# Nanobody design against a bacterial efflux RND transporter permease subunit

Target, efflux RND transporter permease subunit (possibly a single domain): PDITDNQVLVITTTPGLGAPDVERFVTIPVEQATRNIPGIKEQRSFSRFGLSLVTIVFNDQTDVYWARQQVSERLILVQQEIPKG

Starting nanobody, numbered sequentially: EVQLVESGGGLVQAGDSLRLSCTASGRTISDYLVAWFRQAPGKEREFVSVIYSRLGYTDYADSVRGRFSISADSAKNTVYLQMNSLKPEDTAVYYCAVGIFIGANGRYGPPVIGHWGQGTQVTVSS

In silico complex, binder last:
Amino acid sequence: PDITDNQVLVITTTPGLGAPDVERFVTIPVEQATRNIPGIKEQRSFSRFGLSLVTIVFNDQTDVYWARQQVSERLILVQQEIPKG
Amino acid sequence: EVQLVESGGGLVQAGDSLRLSCTASGRTISDYLVAWFRQAPGKEREFVSVIYSRLGYTDYADSVRGRFSISADSAKNTVYLQMNSLKPEDTAVYYCAVGIFIGANGRYGPPVIGHWGQGTQVTVSS
């Protein structure tokens, strides 16, 4: 597979929140919850009105579906810190 | 709080069409990325389709691309899944969901911190 295909994308929609609030209450907590998963090459993010996008890039040896599961498990642990909608 | 109710399921024959509805209450559904998942007996929930109306974004699982169409009606606070050319393999309970979506290689898992509807049964006989 292509190196760019070894990415996990976290998408959160948060109606009514401006970009600074999306960054503070959603994007940063997602980044913090996931940054120590083994195999990460880099993390990128965007915070916009009502929308958070976090891209987590894993090295080529990481199974991307395992990585998706790891991201999911970390986000479950911090769920009370992230606005549900 | 967002609450979702699916409807429109039923028993149909292969080749038929069926339209599912996901109606939201408590919140405006067009403000959310909304996805349909389905679960056949003995299998895990699998991604079917997703819509985010604010950006005109839609996507589909490869198994339904070209046959299913997702849309929204903001006046009715409802997301629709139009299912054409139905096959027995499409038999499942269909769920709509919102939450934090986690995708890899264009495939989404069930959302974390998700709100799900109760599901609507679609049965396609040969």

All structures and binding effects described here were computed, and none was measured.

## N105R

N105R, in the binder's CDR3, was predicted to be severely damaging. The asparagine had only grazed target D5, Q7, V64 and Y65, and arginine found no stable partner. Binder A104 and R107 both lost contact with target R68, suggesting that the long, charged side chain unsettled the loop.

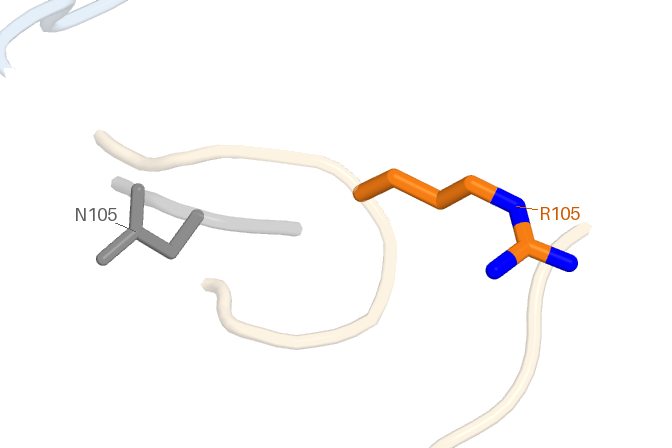
N105R, with the old binder overlaid on the new pose and no target residue near enough to draw; close-ups show old side chains gray, new ones orange and target residues blue. Throughout, dashed lines are the polar contacts of just the one model drawn; the description keeps to bonds found in a majority of the models.

## I102Y

The calculation strongly disfavored I102Y in CDR3. Isoleucine had nestled against R68, V71, S72 and L75 of the target's helix. Tyrosine lost V71, while binder A104 and Y108 also gave up contacts. The ring was probably too bulky to sit as deeply.

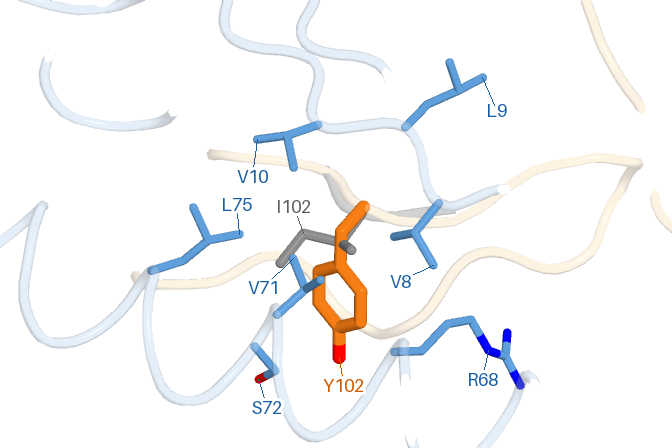
I102Y beside target L9, R68, V71, S72 and L75.

## D31E and G114A

Together, D31E in CDR1 and G114A in CDR3 ranked better, and this mutant became the current lead. Glutamate lay against target P15 as aspartate had, and neither residue at 114 engaged the target persistently. The contacts did not explain the gain or assign it to either replacement.

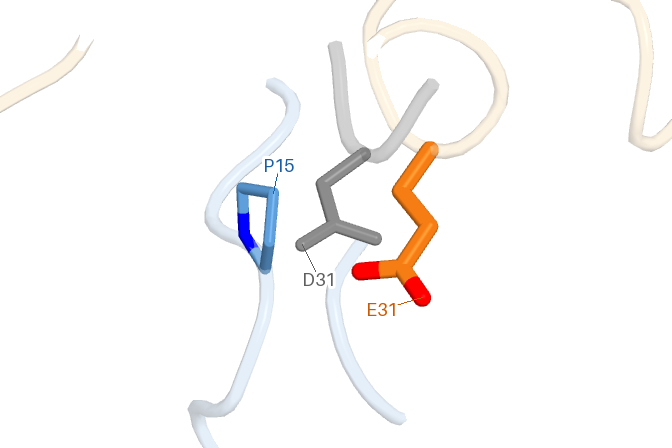
D31E beside target P15.

## I113G

I113G in CDR3 was predicted to be advantageous and was carried forward. Isoleucine had rested on target Q79, I82 and K84, whereas glycine made a backbone hydrogen bond to Q79. Binder V112 gained target S72 and Q79, although binder I100 lost T12. Removing the branched side chain may have let this stretch settle closer to the helix.

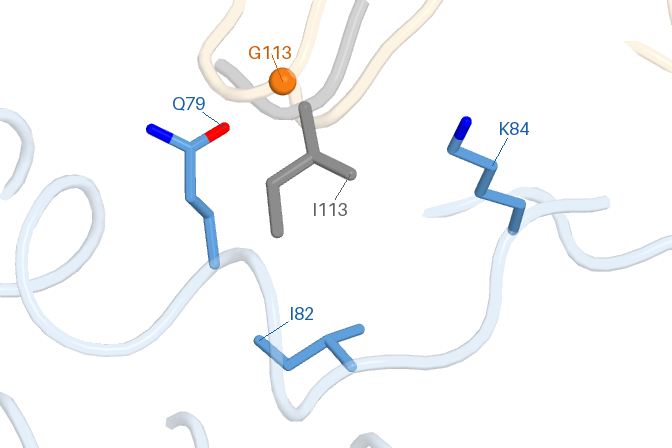
I113G with target Q79, I82 and K84.

## E31Q and G99V

Combining E31Q in CDR1 with G99V in CDR3 ranked far worse than the current lead. Glutamate had contacted target P15 and glycine had skimmed I11, but the mutant could not be placed reliably on the target. Valine might have crowded the base of CDR3, though the lost charge at 31 could not be excluded.

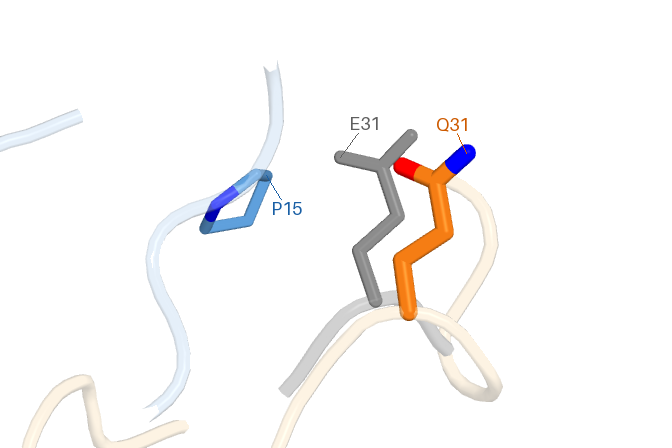
E31Q near target P15.

## I100L and N105Q

The CDR3 pair I100L and N105Q was heavily disfavored. Leucine traded target I82 for V10 and L75. Glutamine lost the hydrogen bond that N105 made to target Y65 in the current lead, and binder Y32, A104 and V112 each shed packing. Both replacements preserved chemistry but altered shape, so either could have spoiled a close fit.

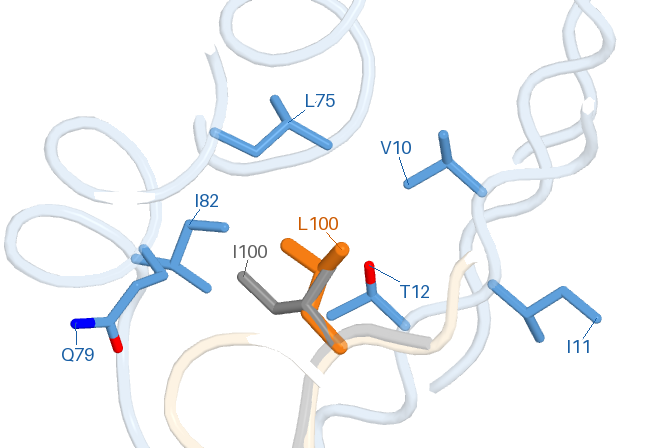
I100L among target V10, L75, Q79 and I82.

## N105G and V112T

N105G with V112T, both in CDR3, ranked worse. Glycine gave up the hydrogen bond to target Y65. Threonine formed one to target Q79, but lost valine's packing against S72, L75, I76 and Q79. A hydroxyl plausibly suited that largely nonpolar patch less well than a methyl, although the two effects were not separated.

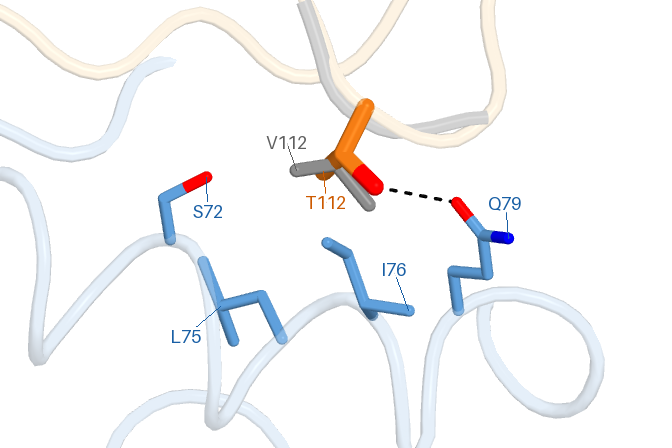
V112T facing target S72, L75, I76 and Q79.

## H115Y

H115Y, at the end of CDR3, was predicted to be tolerated, and the current lead stayed. Neither ring made lasting contact with the target. The contacts of binder Y32 with target G85 and binder V112 with target S72 dropped out, so these appeared dispensable.

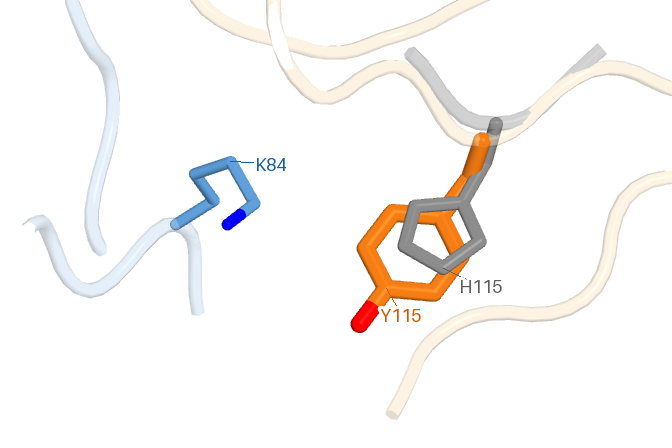
H115Y near target K84.

## Y52F

Y52F in CDR2 left the ranking essentially unchanged and was not kept. Phenylalanine covered target T13 and L51 as tyrosine had, implying that the hydroxyl contributed little.

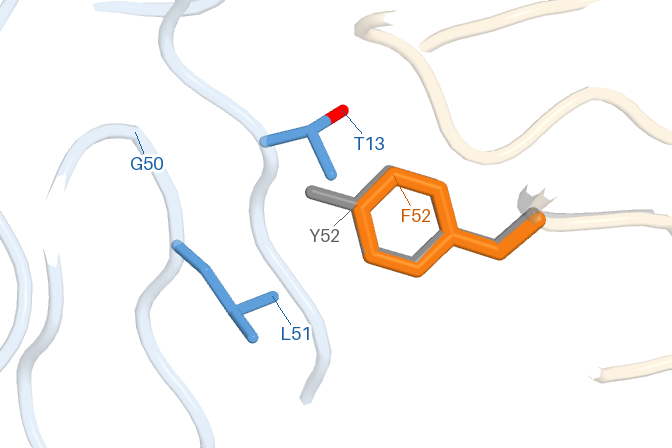
Y52F with target T13, G50 and L51.

## Y52L and G103V

The calculation was indifferent to Y52L in CDR2 paired with G103V in CDR3, and neither was adopted. Leucine retained target T13 but lost L51. Valine preserved glycine's main-chain hydrogen bond to L9 on the target's strand, a bond that needs no particular side chain.

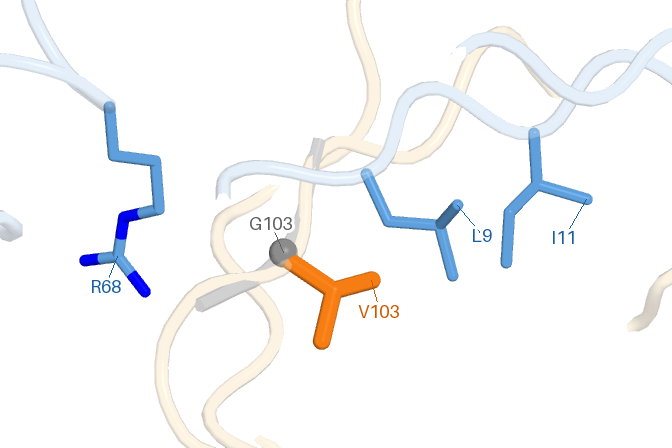
G103V, from the double mutant, with target L9, I11 and R68.

## G103V

On its own, G103V was predicted to be tolerated, leaving the current lead in place. The backbone bond to target L9 survived, and only the contact between binder Y32 and target G85 disappeared. There seemed to be room for a small branched side chain, but no reward for it.

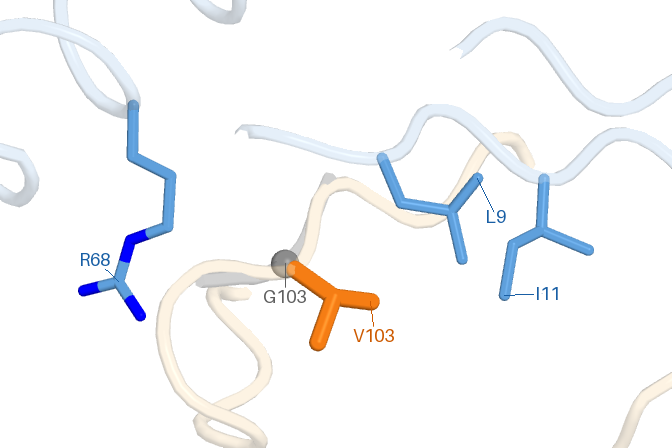
G103V alone, with target L9, I11 and R68.

## E31D

Restoring aspartate with E31D ranked about level with the current lead, which kept its glutamate. Either acid lay against target P15, and the lapsed contacts of binder Y32 with G85 and V112 with S72 had no evident cost. This pointed to G114A as the source of the earlier gain, although it was never tested alone.

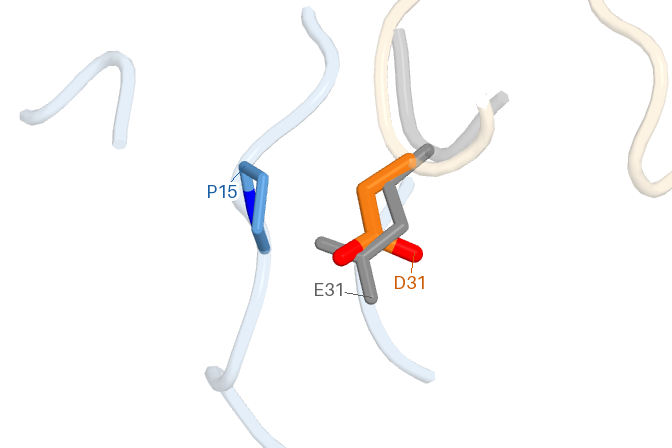
E31D beside target P15.

## R107K

R107K in CDR3 was neither favored nor disfavored, so arginine stayed. Both residues hydrogen-bonded to target R68 through their backbone, which probably explained why one long, basic side chain could stand in for another.

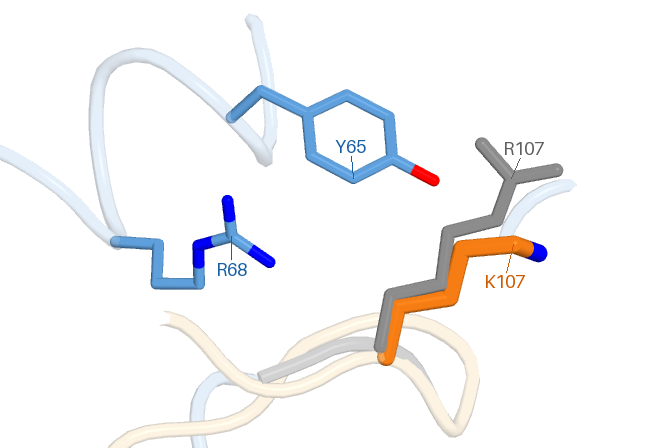
R107K near target Y65 and R68.

## Y52H

The CDR2 replacement Y52H was predicted to be damaging. Where tyrosine had covered target T13 and L51, histidine only brushed T13, and binder L33 lost its backbone hydrogen bond to that threonine. Since phenylalanine and leucine had been accommodated, histidine's polarity was a likelier cause than its smaller size.

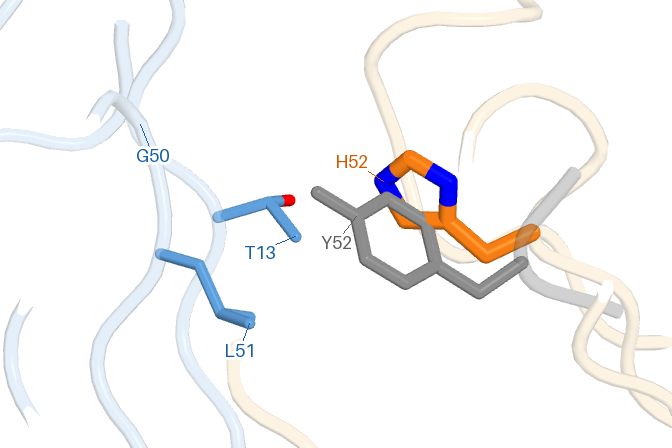
Y52H with target T13, G50 and L51.

## I102N and G109W

I102N and G109W, together in CDR3, ranked worse. Asparagine kept target R68 but lost V71, S72 and L75. Tryptophan lay against target Y65 and R68, where glycine had only skimmed R68. Binder I100 gained packing and binder R27 bonded to the backbone of target G85, while binder Y32 and A104 lost contacts. The additions may not have offset a polar residue in a hydrophobic site, but neither replacement was isolated.

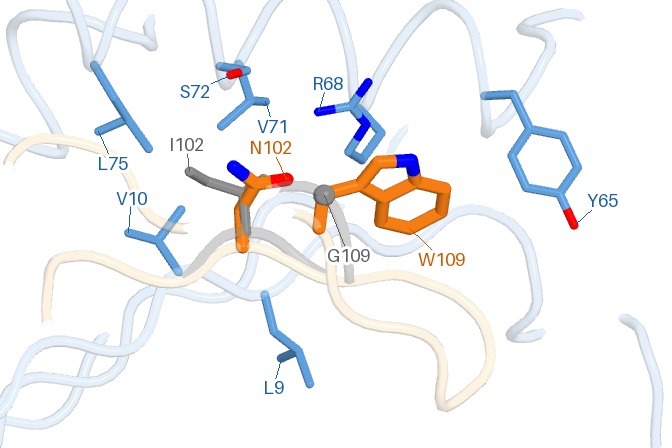
I102N and G109W with target Y65, R68, V71, S72 and L75.

## Y52L

Y52L alone was predicted to be neutral and was not retained. Leucine again held target T13 without reaching L51, and binder Y32 slipped off target G85. Nonpolar contact with T13 appeared sufficient, even without an aromatic ring.

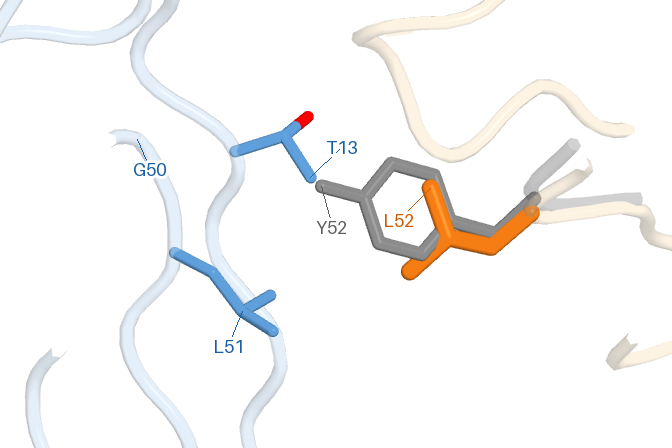
Y52L with target T13, G50 and L51.

## G113A

G113A in CDR3 ranked much the same as the current lead and did not displace it. Alanine kept the backbone hydrogen bond to target Q79, though binder V112 lost target S72. The earlier benefit of I113G therefore seemed to reflect small size more than glycine's special flexibility.

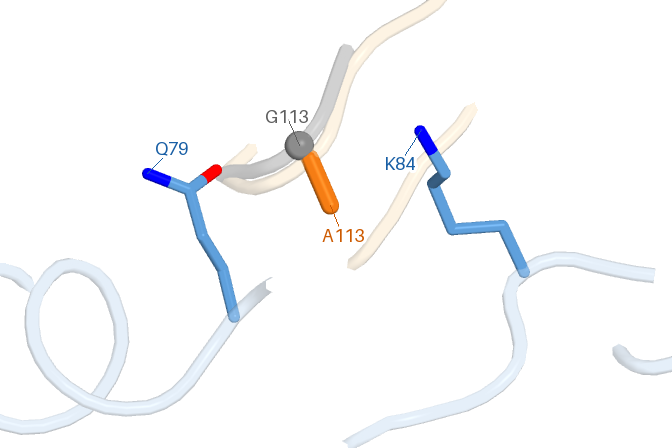
G113A with target Q79 and K84.

## The final design: D31E, I113G and G114A

The best design carried D31E, I113G and G114A. It ranked far better than the starting nanobody, and its interface was predicted with confidence.

Final sequence: EVQLVESGGGLVQAGDSLRLSCTASGRTISEYLVAWFRQAPGKEREFVSVIYSRLGYTDYADSVRGRFSISADSAKNTVYLQMNSLKPEDTAVYYCAVGIFIGANGRYGPPVGAHWGQGTQVTVSS

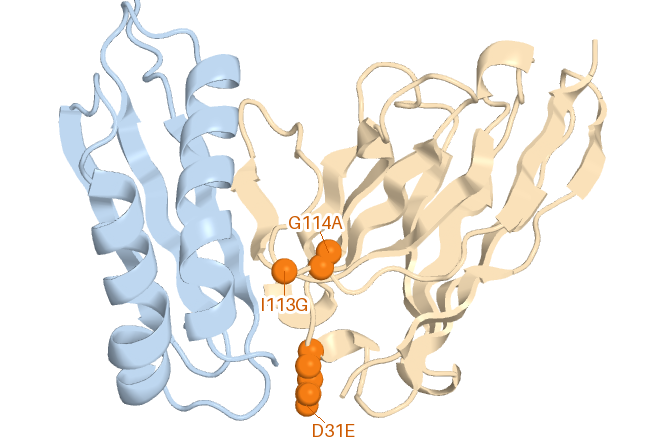
The final complex, with the target pale blue, the binder pale orange and side chains that differ from the start as orange spheres.

## What the predictions favor against this target

CDR3 carried most of the modelled interface. Binder F101 and G103 paired backbone to backbone with target I11 and L9, while I102, A104 and V112 covered the helical surface from target V64 to Q79. From the other loops, binder L33 and Y52 met target T13, and E31 and Y32 rested on P15.

The predictions favor a compact hydrophobic residue such as isoleucine at binder position 102, a small one such as glycine or alanine at 113, and tyrosine, phenylalanine or leucine at 52. They also favor asparagine at 105, where it bonded to target Y65. Evidence from paired replacements alone supports keeping G99, I100, V112 and A114. Positions 31, 103, 107 and 115 accepted aspartate, valine, lysine and tyrosine, respectively, without predicted benefit.

The replacements to avoid are tyrosine at 102, arginine at 105, histidine at 52 and a return to bulky isoleucine at 113. Polar residues at 102 or 112 are also suspect, though they were tested only in combination.